# Nanobody replacements at the interface with a DUF6924 protein

The target is a DUF6924 domain-containing protein from Rhodobacterales.

Target sequence: MDDETIKLIRTDYSDDTSWEALTEVATRENAIGFAGEFDLVEDPELDGMEPADLAERFPDDVILLIADDHAFSDQTWPILCYDTESDREFRVPAKDAWGVESNLGTGNMDFEEMLGMTDEDGVFMVPA

Starting nanobody, numbered sequentially along the chain: QVQLQESGGGLVQAGGSLRLSCAASGTISSIAWAGWYRQAPGKEREFVATIMGKRMILYADSVKGRFTISRDNAKNTVYLQMNSLKPEDTAVYYCAVLIPGPTGRGGAKEYWGQGTQVTVSS

Modelled complex:
Amino acid sequence: MDDETIKLIRTDYSDDTSWEALTEVATRENAIGFAGEFDLVEDPELDGMEPADLAERFPDDVILLIADDHAFSDQTWPILCYDTESDREFRVPAKDAWGVESNLGTGNMDFEEMLGMTDEDGVFMVPA
Amino acid sequence: QVQLQESGGGLVQAGGSLRLSCAASGTISSIAWAGWYRQAPGKEREFVATIMGKRMILYADSVKGRFTISRDNAKNTVYLQMNSLKPEDTAVYYCAVLIPGPTGRGGAKEYWGQGTQVTVSS
């Protein structure tokens, strides 16, 4: 299937090593045999940019994954998954980012169904 | 609250078949994903199979072509059909499910069964 590749956008530029580690984990093959495939986006002009402003910058993308300052300051690297059409969001640990591509990117689930798979802190839950 | 009950385990000779069932009871809006895991004595629990959403199904390499996961949403039941069983499939098998919270945003919870023993003799 030639689906558009979901963008994983860096918006915190304080530590290149943390970005490299986050993206390695997000694209690593997991125990279930999945590896996330993302269009990795770096542009220092995006530093600190809010999701709605990113949506204007990338108007052809419905779903954005955002590695922001929160993602880099938490040990699970919770990437922000943002729906540009409804202005809704949830967090997904970098190790579980494959679940966004596998379900949302493929149309196996819509965004509302993905929100139903989040814990009380808004963090997306995949099979172990 | 949700409870899971596995059944269908037992003793079977190599080459045989078993069908495991995992029935969920309680207040259940839907099953977002379901999976089967197994743990042999002295080993870590390992992934066997999962079914997510409408059509995403995954299997561990060791069971591909022999095991089939399925579900019956009307009965809130998940199945694992195990064919061509081998002694190395001997383990306690656990089902796990994720049930969305009542509001559809946040509050999803992961539930696990108590396990059912599968023993495959030579």

All structures and binding effects described here are computed, and none has been measured.

## CDR2 at the target's N108 loop

The R55S candidate is predicted to bind the target more avidly than the starting design, which is the initial reference. In the binder's CDR2, R55 hydrogen-bonds to target N108 through its backbone alone. Serine keeps that bond and adds one from its side chain, suggesting that a short hydroxyl group suits the nearby asparagine better than a long, charged arginine does. R55S is carried into the reference.

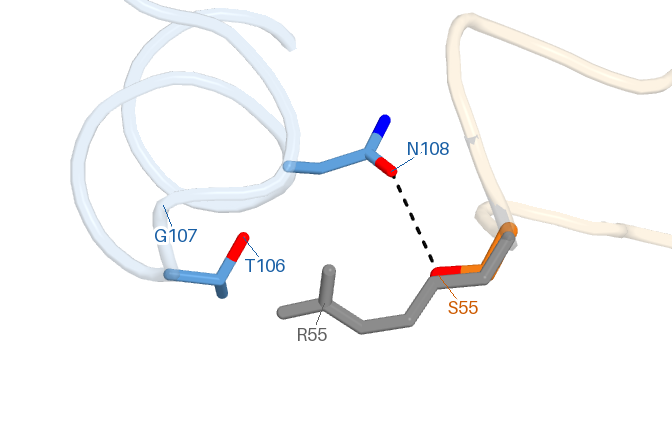
R55S beside target T106, G107 and N108, with the old side chain in gray, the new one in orange and target residues in blue. Throughout, dashed lines are the polar contacts of just the one model drawn; only those that persist from model to model count as bonds in the text.

## CDR3 and its neighbors along the target's E112–G122 stretch

The CDR3 candidate T103G/R105E/G106P is computed to be about on par with the reference. Binder position 103 makes no steady contact in either form. R105 forms a salt bridge with target E112 and packs against L115, but also lies near the like charge of R88; glutamate only grazes the target. Proline at 106 gives up the glycine's backbone hydrogen bonds to target L115 and T118, while a backbone bond to target G116 passes from binder G104 to G101. These gains and losses may offset one another, and the reference stays unchanged.

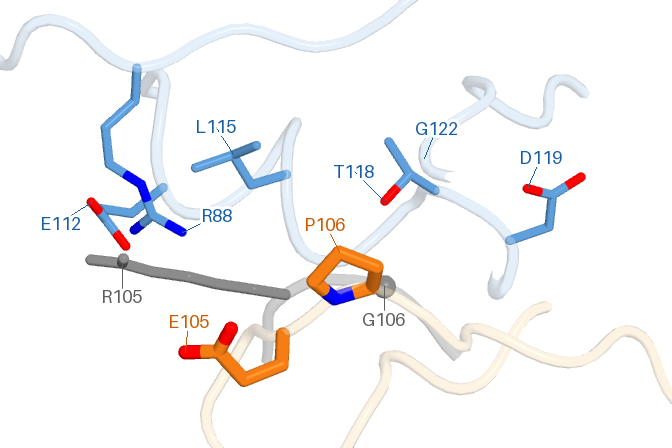
G106P and R105E with target R88, E112, L115, T118, D119 and G122.

For A32G/G106P, the model expects binding to rise. In CDR1, glycine retains little of the alanine's packing against target M117, and the neighboring binder W33 now contacts that methionine. P106 trades the glycine's hydrogen bonds for packing against target E120. CDR3 also rearranges: binder G101 takes over the bond to target G116, G104 bonds to target R88, and R105 stops packing against target L115. A smaller residue at 32 and a stiffer loop may improve the fit, although neither replacement is tested alone. Both enter the reference.

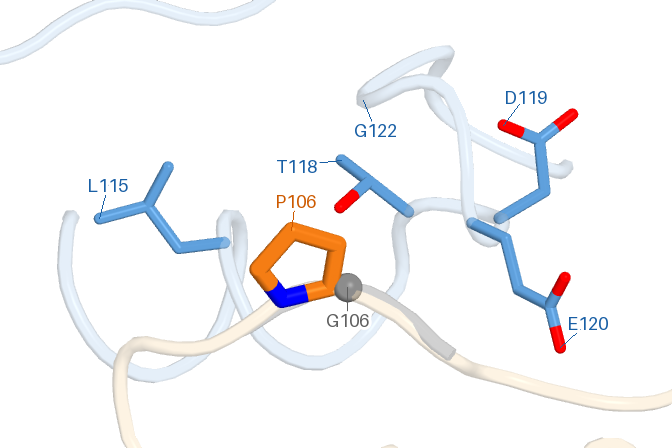
G106P with target L115, T118, D119, E120 and G122.

When A34M/G101R/T103G is applied, the association is predicted to weaken greatly. The candidate has no reliable bound pose and is dropped. In the reference, binder G101 bonds to the backbone of target G116, T103 only brushes target E112, and A34 in CDR1 has no steady contact. A bulky methionine at 34 could disturb the nanobody's own packing, but the contacts do not reveal a cause.

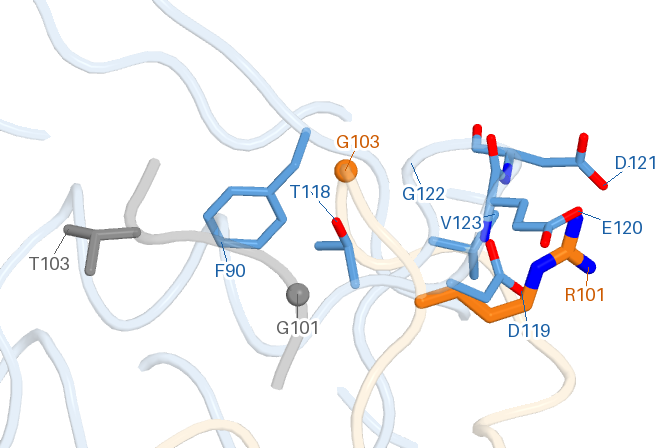
T103G and G101R laid onto the earlier design's pose, with target F90 and T118 through V123.

A108Q is computed to be a large regression from the reference. This CDR3 alanine packs against target M117 and forms a backbone hydrogen bond with T118. Glutamine keeps both interactions and adds packing against target T118 and D119, while binder P106 reaches target G122. However, binder W33 loses its hold on target M125 and V126, and framework Y37 loses its bond to target A128. The longer side chain may shift the binder away from the target's C-terminal tail, so extra local contact need not help. Alanine is retained.

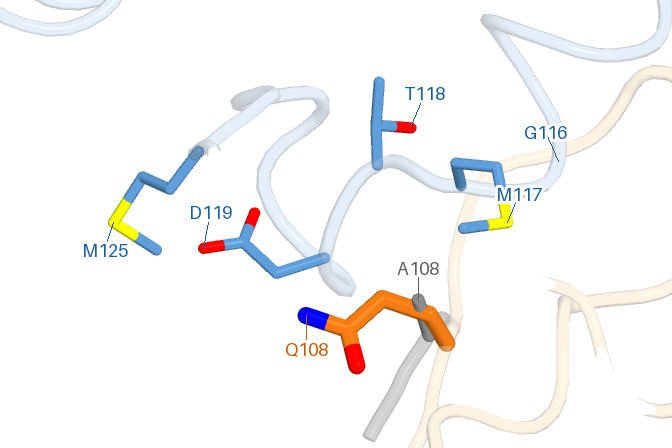
A108Q with target G116, M117, T118, D119 and M125.

The G101R/T103G/R105E candidate is expected to bind about as well as the reference. Arginine at 101 preserves the backbone bond to target G116, and binder positions 103 and 105 remain at the fringe of the interface. Binder L58 loses packing against target F34, and G104 loses its bonds to target R88 and E112, with little apparent cost. Since G101R and T103G are tolerated here, A34M becomes the likeliest source of the earlier drop. The reference is unchanged.

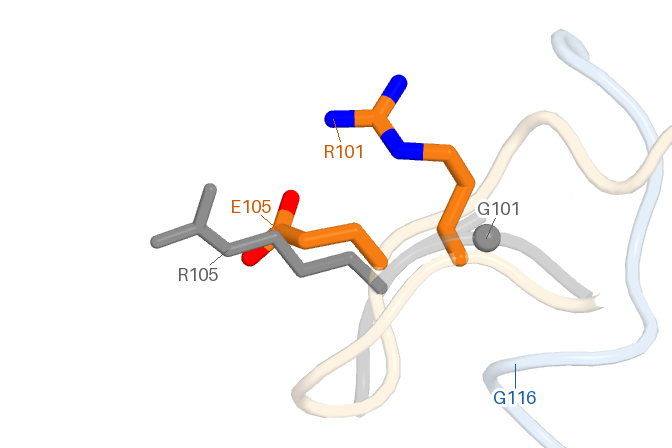
R105E and G101R with target G116.

T50N/P100M/A108D is predicted to be a far looser binder than the reference, and no dependable pose emerges. In the reference, T50 in CDR2 packs against target P127, P100 in CDR3 lightly touches target G116 and M117, and A108 rests on M117. Aspartate would put a negative charge against that methionine and near the acidic target D119, which is plausibly unfavorable. The effects of the three replacements cannot be separated, and none is kept.

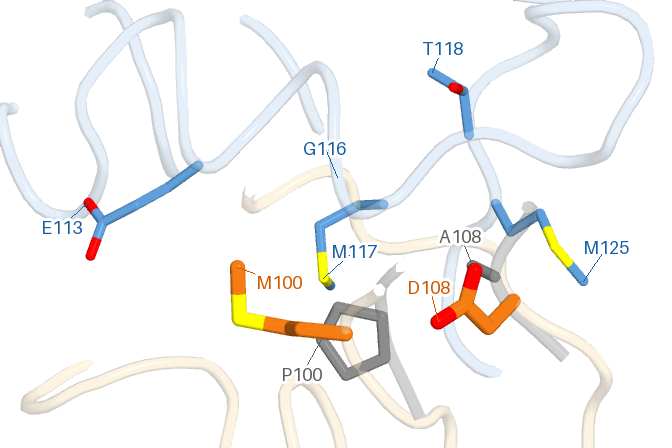
A108D and P100M laid onto the earlier design's pose, with target E113, G116, M117, T118 and M125.

For P100A/G101R/R105E, the model expects stronger binding. The replaced CDR3 positions keep essentially the same contacts, including the backbone bond from 101 to target G116. The differences lie elsewhere: framework Y37 bonds to the backbone of target P127 and framework F47 packs against P127 and A128, while binder W33 releases target M117, M125 and V126. Removing the proline may let the binder settle differently against the tail. That remains an inference, because the neutral candidate sharing G101R and R105E also differs at position 103. All three replacements join the reference.

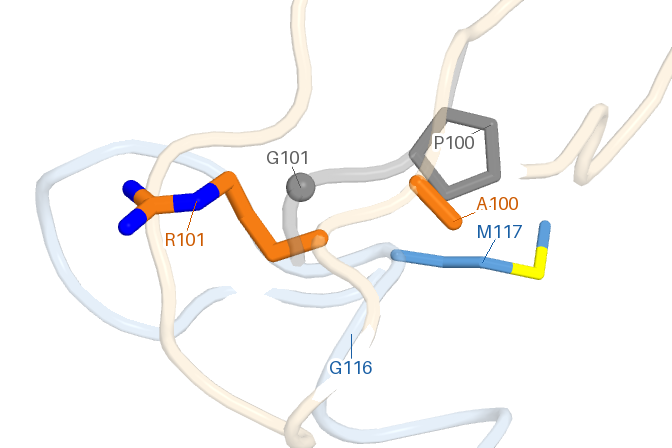
P100A and G101R with target G116 and M117.

When G104Y is applied, binding is predicted to weaken. This CDR3 glycine only skims target E112, L115 and G116, whereas tyrosine packs against E112, E113 and G116. At the same time, binder M52 loses its packing against target M117 and F124. The ring appears to gain contact on a largely polar helix surface at the expense of more valuable hydrophobic packing, and the replacement is dropped.

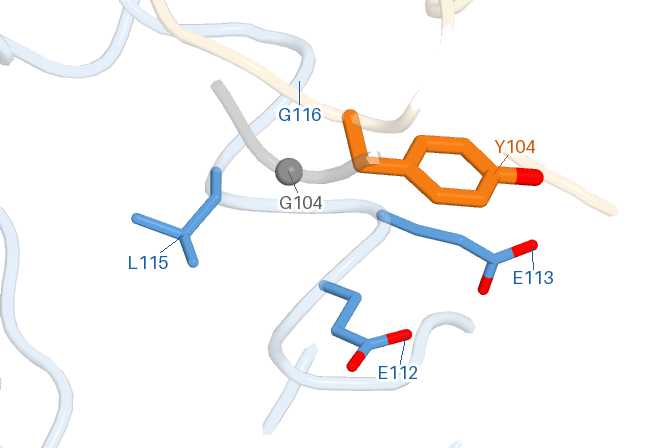
G104Y with target E112, E113, L115 and G116.

## CDR loops around target N108, M117 and P127

G53P/K54M/G107N is computed to be a severe regression, with no credible bound pose. In the reference, G53 in CDR2 lies lightly against target N108 and M109, and K54 both hydrogen-bonds to and packs against N108. Binder G107 in CDR3 pairs with the backbone of target T118 and D119. Replacing either glycine could distort the loop shapes that these bonds require, although the responsible change is not isolated. The reference stands.

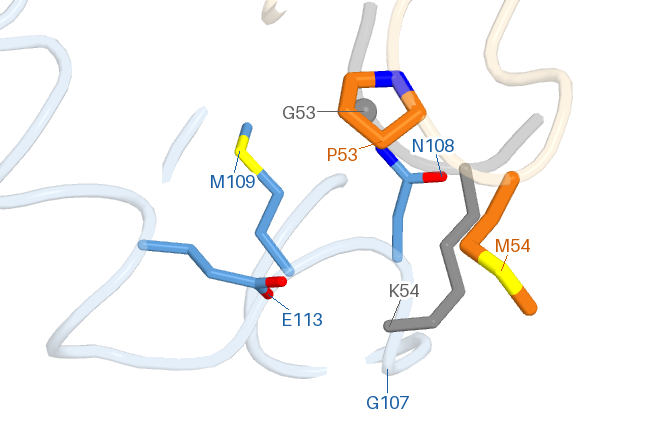
K54M and G53P laid onto the earlier design's pose, with target G107, N108, M109 and E113.

The G104P candidate is predicted to bind less avidly than the reference. Proline loses even the glycine's light contact with the target helix. The binder also reverts to its earlier arrangement, with W33 regaining target M117, M125 and V126 while Y37 and F47 lose their contacts with P127 and A128. Since tyrosine and proline both fare worse, position 104 may depend on glycine's small size or backbone freedom. Glycine stays.

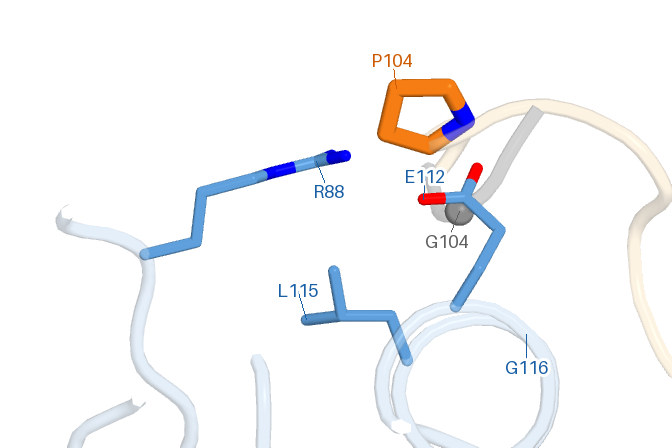
G104P with target R88, E112, L115 and G116.

G32W/A100Y is expected to be much looser than the reference, and the model cannot place it on the target with confidence. Binder G32 and A100 both sit at the edge of target M117, with A100 also near G116. Two large aromatic rings probably overcrowd this region, a reading consistent with the earlier gains in candidates that shrink these positions. Neither replacement is kept.

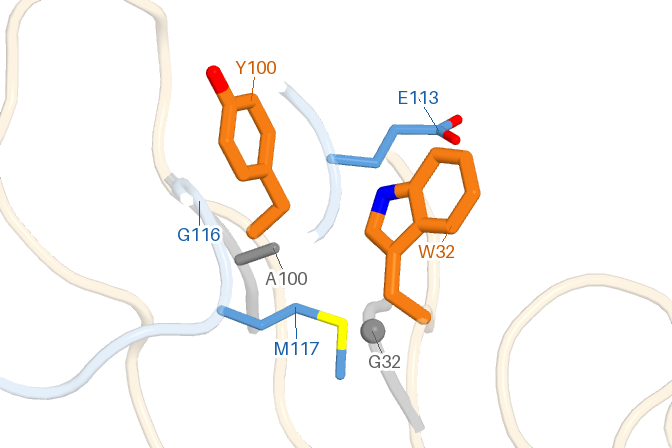
G32W and A100Y laid onto the earlier design's pose, with target E113, G116 and M117.

For M52H/K54H/R101T, the model expects binding to fall sharply. M52 in CDR2 packs against target M109, M117, F124, V126 and P127, and histidine retains only P127 from that group. H54 keeps one backbone bond to target N108 but loses the other and its packing. T101 adds a hydrogen bond to target G116, and binder W33 and S55 each gain a contact, while Y37 and F47 lose target P127 and binder M56 loses its bond to N108. Exchanging a flexible hydrophobic side chain for a polar ring at 52 is the likeliest cause, though it is not tested alone. The candidate is set aside.

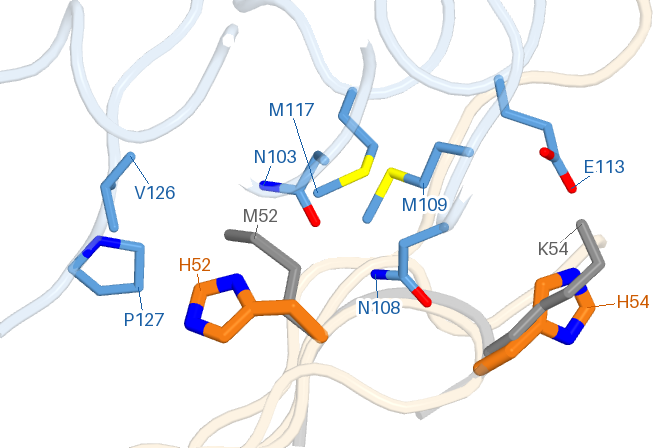
M52H and K54H with target N103, N108, M109, E113, M117, V126 and P127.

When G53Q/K109G is applied, binding is predicted to weaken markedly, and no trustworthy pose is found. Binder G53 sits beside target N108 and M109, whereas K109 in CDR3 makes no steady contact. Both candidates that replace G53 fare badly, which suggests that this turn needs glycine, although K109G could also loosen CDR3. The reference is retained.

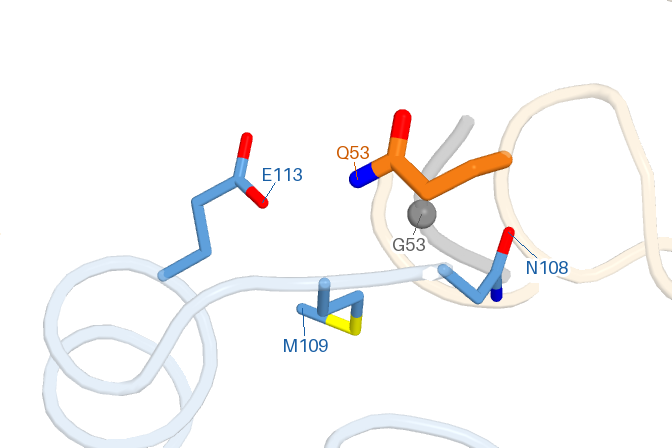
G53Q with target N108, M109 and E113.

L58Y/A108W is computed to be far inferior to the reference and also lacks a reliable pose. L58 in CDR2 fits against the hydrophobic target residues I32, F34 and W98, while binder A108 lies against target M117 and T118. Either aromatic replacement could be too bulky for its site. Every candidate that enlarges position 108 fares much worse, although only A108Q isolates that position. Neither change is adopted.

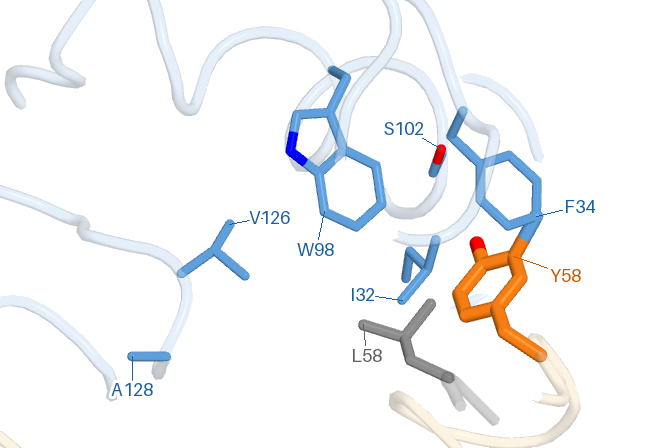
L58Y with target I32, F34, W98, S102, V126 and A128.

## The interface as a whole

The best design carries A32G, R55S, P100A, G101R, R105E and G106P. It is predicted to bind far better than the starting nanobody, and its interface is modelled with confidence.

Final sequence: QVQLQESGGGLVQAGGSLRLSCAASGTISSIGWAGWYRQAPGKEREFVATIMGKSMILYADSVKGRFTISRDNAKNTVYLQMNSLKPEDTAVYYCAVLIARPTGEPGAKEYWGQGTQVTVSS

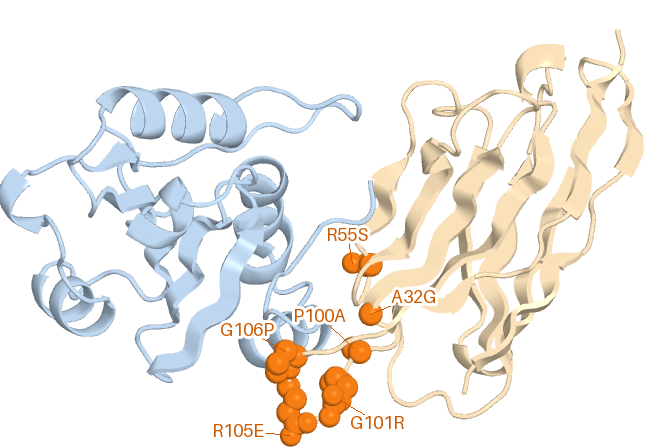
The whole final complex, with the target in pale blue, the binder in pale orange and side chains that differ from the start as orange spheres.

The predictions favor hydrophobic packing at three neighboring sites. Binder M52, L98 and A108 cover target M117, with the flexible M52 also reaching M109, F124, V126 and P127. Binder W33, F47 and T50 gather around target P127, whose backbone accepts a hydrogen bond from Y37. Binder M56, L58 and F47 cover the patch formed by target I32, F34 and W98.

Much of the polar recognition runs through the binder's backbone. Positions 52 and 54–56 bond to target N108, with serine preferred over arginine at 55, although its side-chain bond does not persist in the final model. Binder R101, G107 and A108 pair with target G116, T118 and D119, while the charge at binder position 105 appears to matter little.

The predictions also favor glycine at binder position 104 and alanine at 108. With less certainty, they favor small residues at 32, 34 and 100, glycine at 53 and 107, and methionine at 52. They argue against bulky or polar replacements crowding target M117, and against added local contacts that cost the binder its existing hold on the hydrophobic patches and the C-terminal tail.